# Mutating a minibinder against glutamyl-tRNA amidotransferase

The target is glutamyl-tRNA amidotransferase from unclassified Candidatus Saccharibacteria, possibly a single domain of it.

Target sequence: MDIEQRIDTDLKSAMLAGDKDKAETLRGLKSALHNAAIAQSAQETGLSDDQTQKILASEAKKRTEAAELYQKAGELDRADKELAEKAAIEVYLPAQMSDEELSRLIDKHISALNASAMADMGKVIGAVKAEAGAAADGATVARLVKEKLQ

Starting binder: GKKTKREKLFDAIPEVIRAAREELDDKGFSEVIELLEIIIEYFNQGKLDQIPRDLPFYEFVRKYMKKLLKEL

Modelled complex:
Amino acid sequence: MDIEQRIDTDLKSAMLAGDKDKAETLRGLKSALHNAAIAQSAQETGLSDDQTQKILASEAKKRTEAAELYQKAGELDRADKELAEKAAIEVYLPAQMSDEELSRLIDKHISALNASAMADMGKVIGAVKAEAGAAADGATVARLVKEKLQ
Amino acid sequence: GKKTKREKLFDAIPEVIRAAREELDDKGFSEVIELLEIIIEYFNQGKLDQIPRDLPFYEFVRKYMKKLLKEL
């Protein structure tokens, strides 16, 4: 069963179970995938599972970024809601790199490239993104690389 | 009911994140996140009216927080 079919099945199950929050999250995912199919001219062929996973990874990352800002602000209920939505999305994704794993990968490429300054940021980011692929968020990589080279 | 300034700020955050992811590269997105952190810090100190307007991407974020930033 492809990922879109799994989402459809899980949405029906959430509705029957009365799980409104999960149903709302899954409906939002279907809308995001529909919009992406239009943008990629894939309405008739459908999105591949790889394309679908990239879109879902982006949706999960948006929740992570919001949650981190809410946590810093003491908006813990808002943060918890975002993290619950993120978890519901991540059911459909391969394992993502932890912050520790990503930090180690960044350090590896900083060393390999002899990077020491902000001018080196682009080549470090590029190398990390090439190795991590969909397992790492490009903007998270950029932020962490900037923090390490400052 | 009417939203408080706090609700206006925190309700706008997901919209700014979505727009920044759609419109900016990875570096620009990171700078928007940094600006949002600064806005929150000034808000929590009651100093939102003192935010420097020359910070990177200030005008980008102001589009989504226009009423909040204008009122201060």

All structures and binding outcomes here are computational predictions, and none has been measured.

Variant 1. F10W+D26E changes both ends of the binder's contact surface. F10, on helix 1, packs against target Y70, A73, E75 and R78. D26, on helix 2, forms a salt bridge with target K129 and hydrogen-bonds to the backbone of A139. Computed binding goes down sharply, and no reliable complex emerges. Tryptophan may be too bulky, or the longer glutamate may miss aspartate's partners, but the effects cannot be separated.

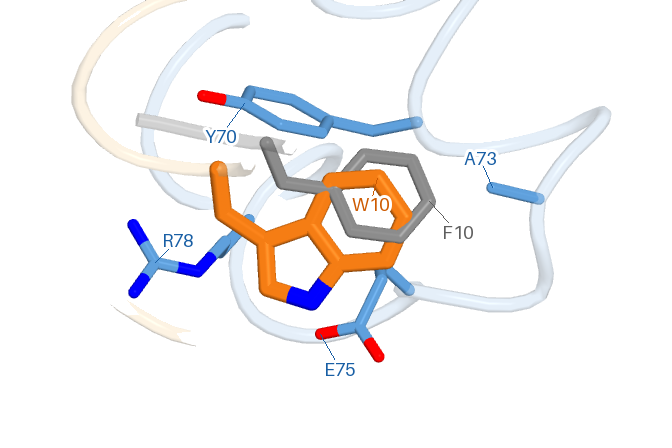
F10W beside target Y70, A73, E75 and R78, with the old side chain gray, the new one orange and target residues blue. Dashes in these pictures mark polar contacts in a single prediction; the text counts only contacts that most of the models share.

Variant 2. L69Y replaces a binder leucine on helix 3 that has no steady target contact. The predicted effect is neutral, so the starting design remains the incumbent, the best design so far. Tyrosine also stays clear of the target, and some peripheral contacts lapse at no evident cost.

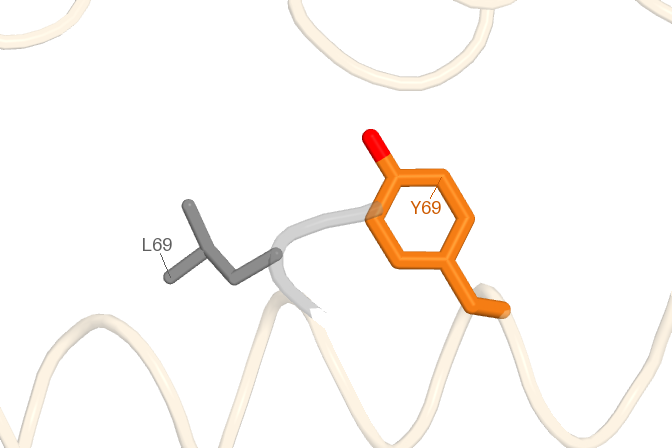
Binder L69Y, with the old binder overlaid on the new pose and no target residue in range.

Variant 3. I13R puts a charge on helix 1 where isoleucine rests against target Y70. The variant ranks far lower, and its placement becomes uncertain. A long, charged side chain probably fits poorly where a compact hydrophobic one covers the aromatic ring.

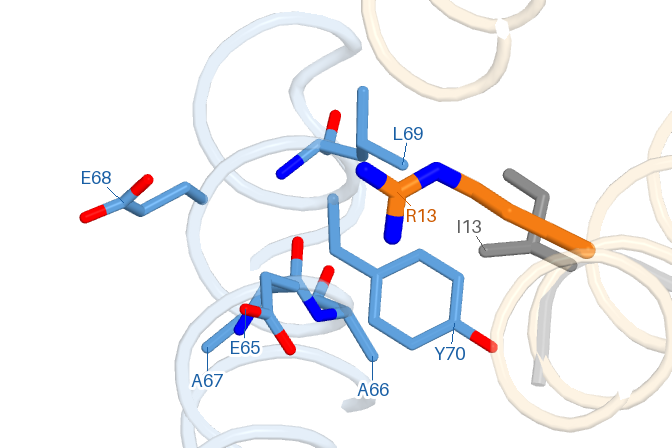
I13R laid onto the earlier pose, near target A66, L69 and Y70.

Variant 4. E15K+E71N alters glutamates on binder helices 1 and 3, neither in lasting contact with the target. Computed binding holds steady. The replacements make no contact either, which probably explains why even a charge reversal passes unnoticed.

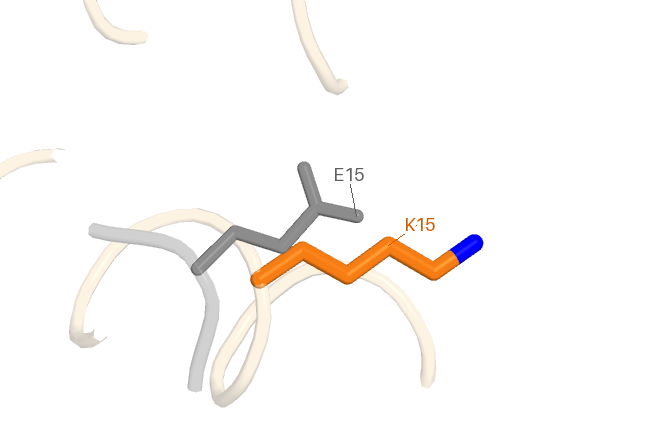
E15K, with no target residue close enough to draw.

Variant 5. R21E reverses a charge on helix 1, where arginine lies against target K61 and K62 and forms a salt bridge with D137. The predicted effect is strongly negative, with no dependable pose. Glutamate would bring negative charge toward target D137 and E65, so repulsion is a plausible cause.

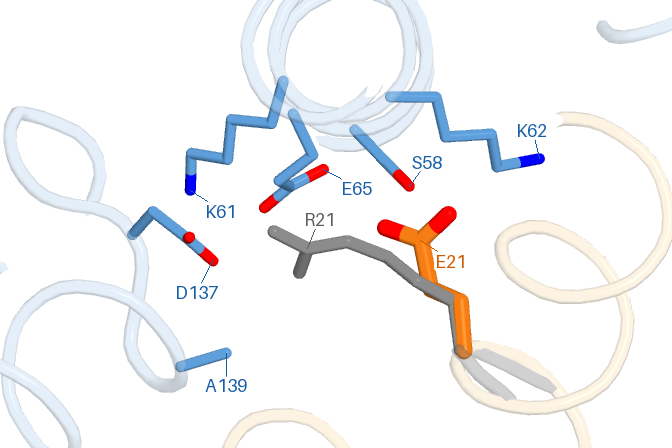
R21E laid onto the earlier pose, near target K61, K62, E65 and D137.

Variant 6. K27Y replaces a helix 2 lysine that only grazes target A142. Computed binding goes down. Tyrosine finds no steady partner, and binder I40 loses its packing on target A73, though the contacts do not reveal how that distant change arises.

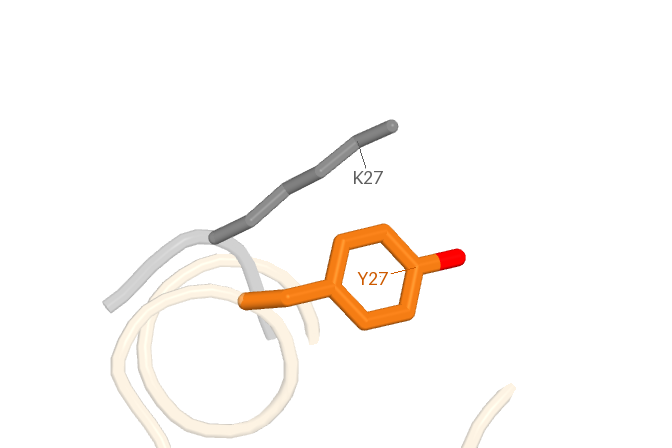
K27Y, with no target residue nearby.

Variant 7. E71Q removes a charge from binder helix 3, at a position clear of the target. It ranks level with the incumbent. Glutamine remains outside the interface, as asparagine did in variant 4.

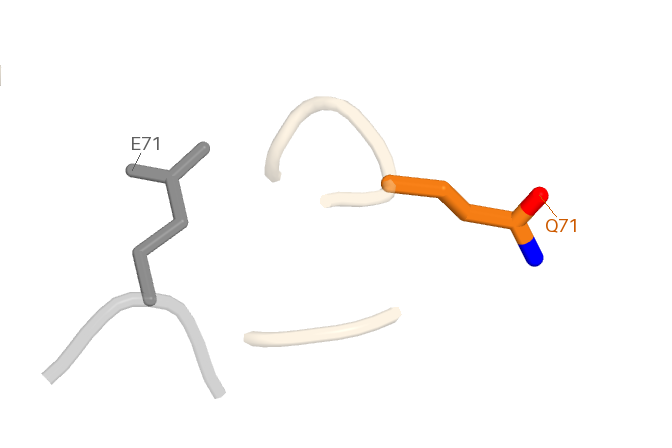
E71Q, with the old binder overlaid on the new pose and no target residue in range.

Variant 8. D26L+Q50E exchanges the helix 2 aspartate that engages target K129, G138 and A139, along with a loop glutamine that has no steady partner. Computed binding goes up, and this becomes the incumbent. The pose shifts: L26 packs on target K61, binder I17 reaches target Y70, and the backbone of binder R21 hydrogen-bonds to target K62. Binder F10 loses its hold on Y70. Leucine may suit the hydrocarbon stem of the lysine. Since E50 stays off the target, D26L is the likelier cause, but neither mutation is tested alone.

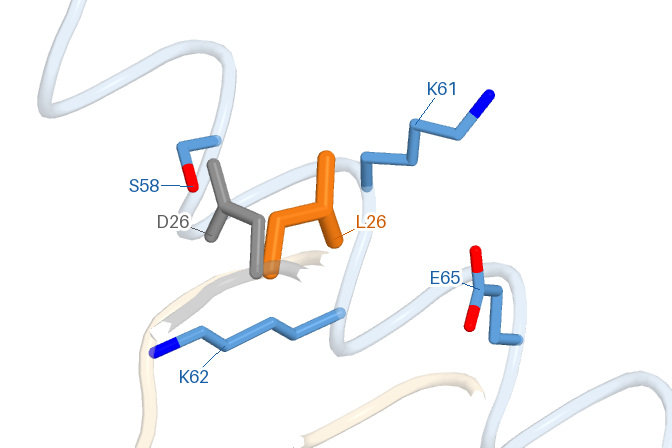
D26L near target S58, K61, K62 and E65, with the old binder overlaid on the new pose.

Variant 9. R21G removes a binder side chain that now forms a salt bridge with target E82 and lies against the like-charged R63, while its backbone bonds to K62. Predicted binding is about unchanged, and the incumbent stays. Glycine only brushes K62, but the pose moves and binder F10 regains target Y70, perhaps compensating. Arginine thus looks dispensable here, suggesting that variant 5, in its earlier pose, suffered from the added acid.

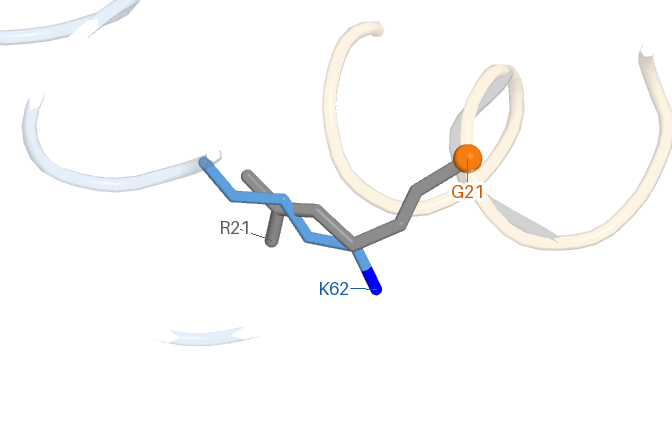
R21G beside target K62, with the old binder overlaid on the new pose.

Variant 10. F29T shrinks a helix 2 residue whose ring rests on target K62. The variant ranks lower. Threonine makes no steady contact, and in the shifted pose binder F10 gains target Y70 while I17 loses it. The backbone bond from binder R21 to K62 also goes. The large ring probably helps seat this end of the binder.

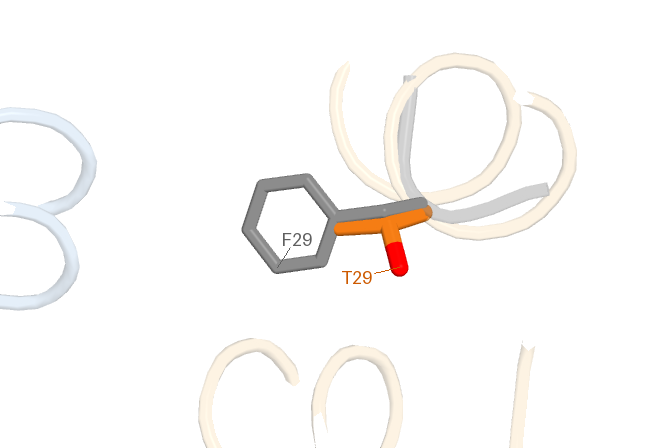
F29T, with the old binder overlaid on the new pose and no target residue in range.

Variant 11. E37N shortens and neutralizes a helix 2 glutamate that packs on target L69 and forms a salt bridge with K72. Computed binding goes down steeply, leaving no trustworthy pose. Asparagine lacks both the charge and the reach of glutamate, so it probably weakens both interactions.

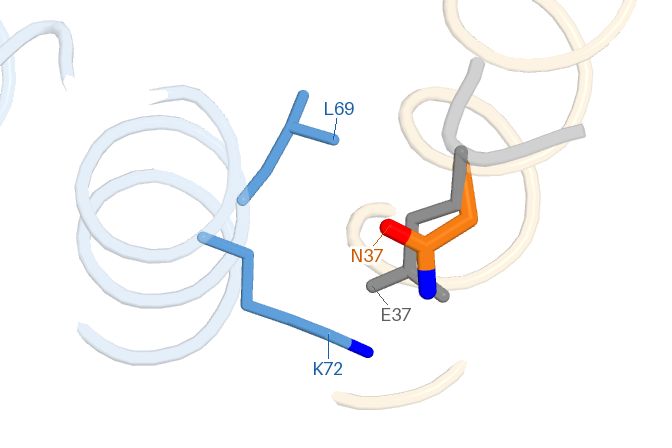
E37N laid onto the earlier pose, beside target L69 and K72.

Variant 12. L26D+F29E places acids on helix 2 where leucine and phenylalanine pack against target K61 and K62, respectively. The predicted effect is negative. D26 finds no steady partner, E29 sits near the like-charged target E65, and the backbone bonds from binder R21 and L24 to K62 disappear. The individual costs are unknown, but these lysines seem to favor nonpolar cover over opposite charges.

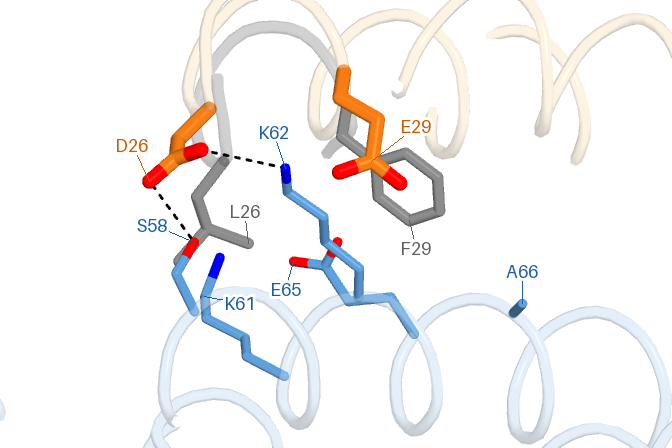
L26D+F29E near target K61, K62 and E65.

Variant 13. P14D replaces a helix 1 proline that only skims target Y70 and R78. The variant ranks higher and becomes the incumbent. D14 hydrogen-bonds to Y70, binder F10 packs on Y70 and R78, and binder R21 settles against target K62. Aspartate is a good acceptor for a tyrosine hydroxyl, and removing proline may also steady the helix. F10 gains the same packing in variants 10 and 12, so that alone is unlikely to explain the rise.

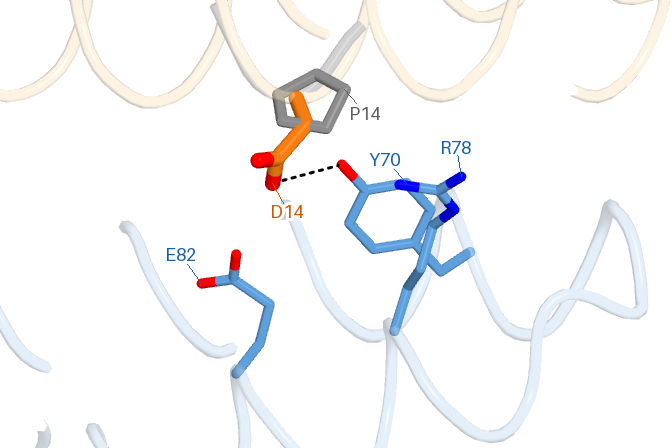
P14D near target Y70, R78 and E82.

Variant 14. R62E reverses the charge of a binder residue on helix 3 with no steady target contact. Computed binding stays about the same. Glutamate is also out of contact, presumably too distant for its charge to matter.

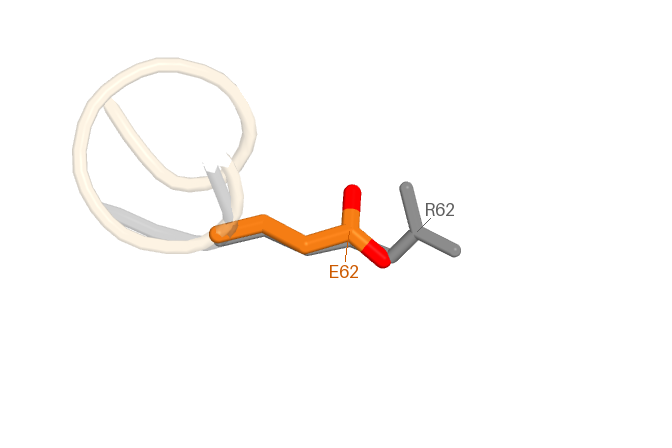
Binder R62E, with no target residue nearby.

Variant 15. I51L swaps isomers in a binder loop that lies clear of the target. The predicted effect is negligible. Leucine adds no contact and keeps the position hydrophobic, so the interface probably sees little difference.

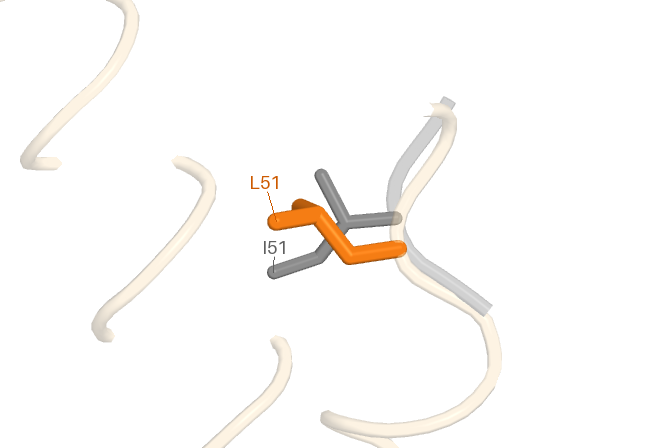
I51L, with no target residue close enough to draw.

Variant 16. I51L+Y58P combines that loop mutation with replacement of a helix 3 tyrosine, likewise away from the target. It ranks alongside the incumbent. Neither new residue makes contact, although binder F10 loses a backbone bond to target R78 and binder I40 leaves target A73. Proline can disrupt helices, so this result is no assurance of folding stability.

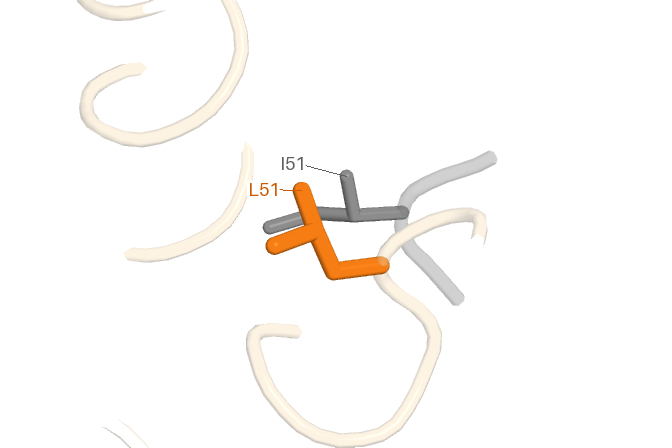
The I51L site of I51L+Y58P, with no target residue in range.

Variant 17. E31Q neutralizes a helix 2 glutamate with no lasting target partner. Computed binding hardly moves. Glutamine finds no partner either, suggesting that this position lies off the helix's binding face.

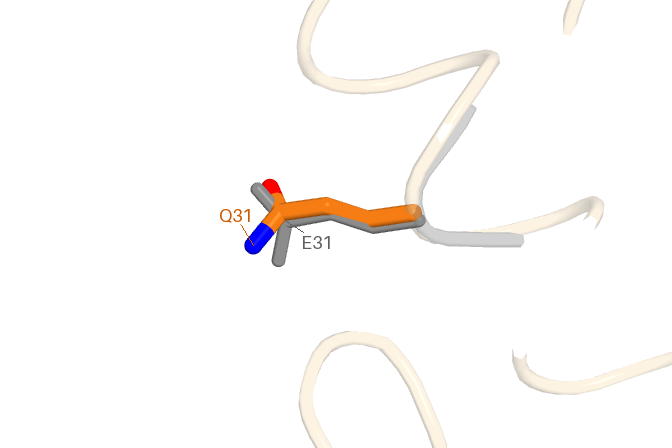
E31Q, with no target residue nearby.

Variant 18. E22A+R62E trims a helix 1 glutamate that grazes target N35 and again changes the binder's noncontacting R62. The ranking is essentially unchanged. Alanine still brushes N35 and E62 stays clear, so neither site appears to contribute much.

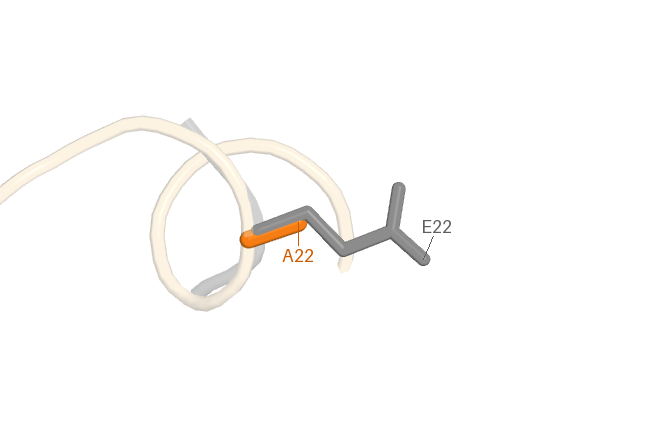
E22A, with no target residue drawn.

The best design overall is variant 13, which carries P14D+D26L+Q50E. It ranks far higher than the start in predicted binding, and its interface is modelled with confidence.

Final binder: GKKTKREKLFDAIDEVIRAAREELDLKGFSEVIELLEIIIEYFNQGKLDEIPRDLPFYEFVRKYMKKLLKEL

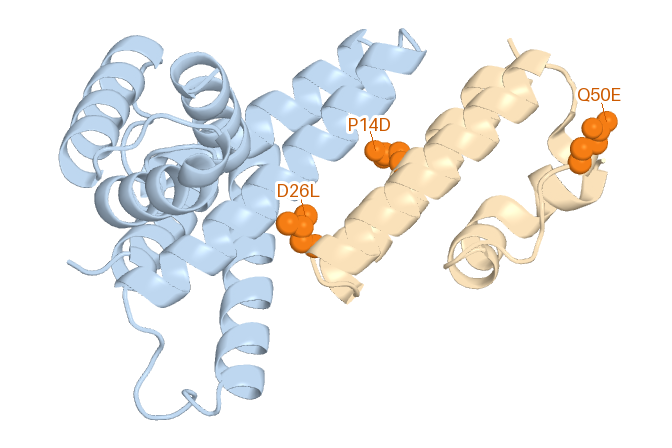
The final complex, with the target pale blue, the binder pale orange and side chains that differ from the start as orange spheres.

The predictions favor a binder whose first two helices cover the target helix running from K61 to A73. Around target A66 and Y70, they favor hydrophobic residues at binder positions 10, 13 and 17, with a hydrogen-bond acceptor such as aspartate at 14. Target K61 and K62 appear to want nonpolar packing from leucine at 26 and a large ring at 29, supported by backbone bonds from 21 and 24. Binder I33, L36 and I40 cover target L69, though they are not varied here.

Charge appears most useful where it has a well-placed partner, above all binder E37 with target K72. Binder R6 and D11 also pair with target E75 and R78, but their importance is untested.

The predictions argue against arginine at binder position 13, glutamate at 21, tyrosine at 27, threonine at 29 and asparagine at 37, and against the combinations F10W+D26E and L26D+F29E. The mutations tried on helix 3 leave computed binding about where it was, so the modelled gains lie mainly on the contact faces of helices 1 and 2.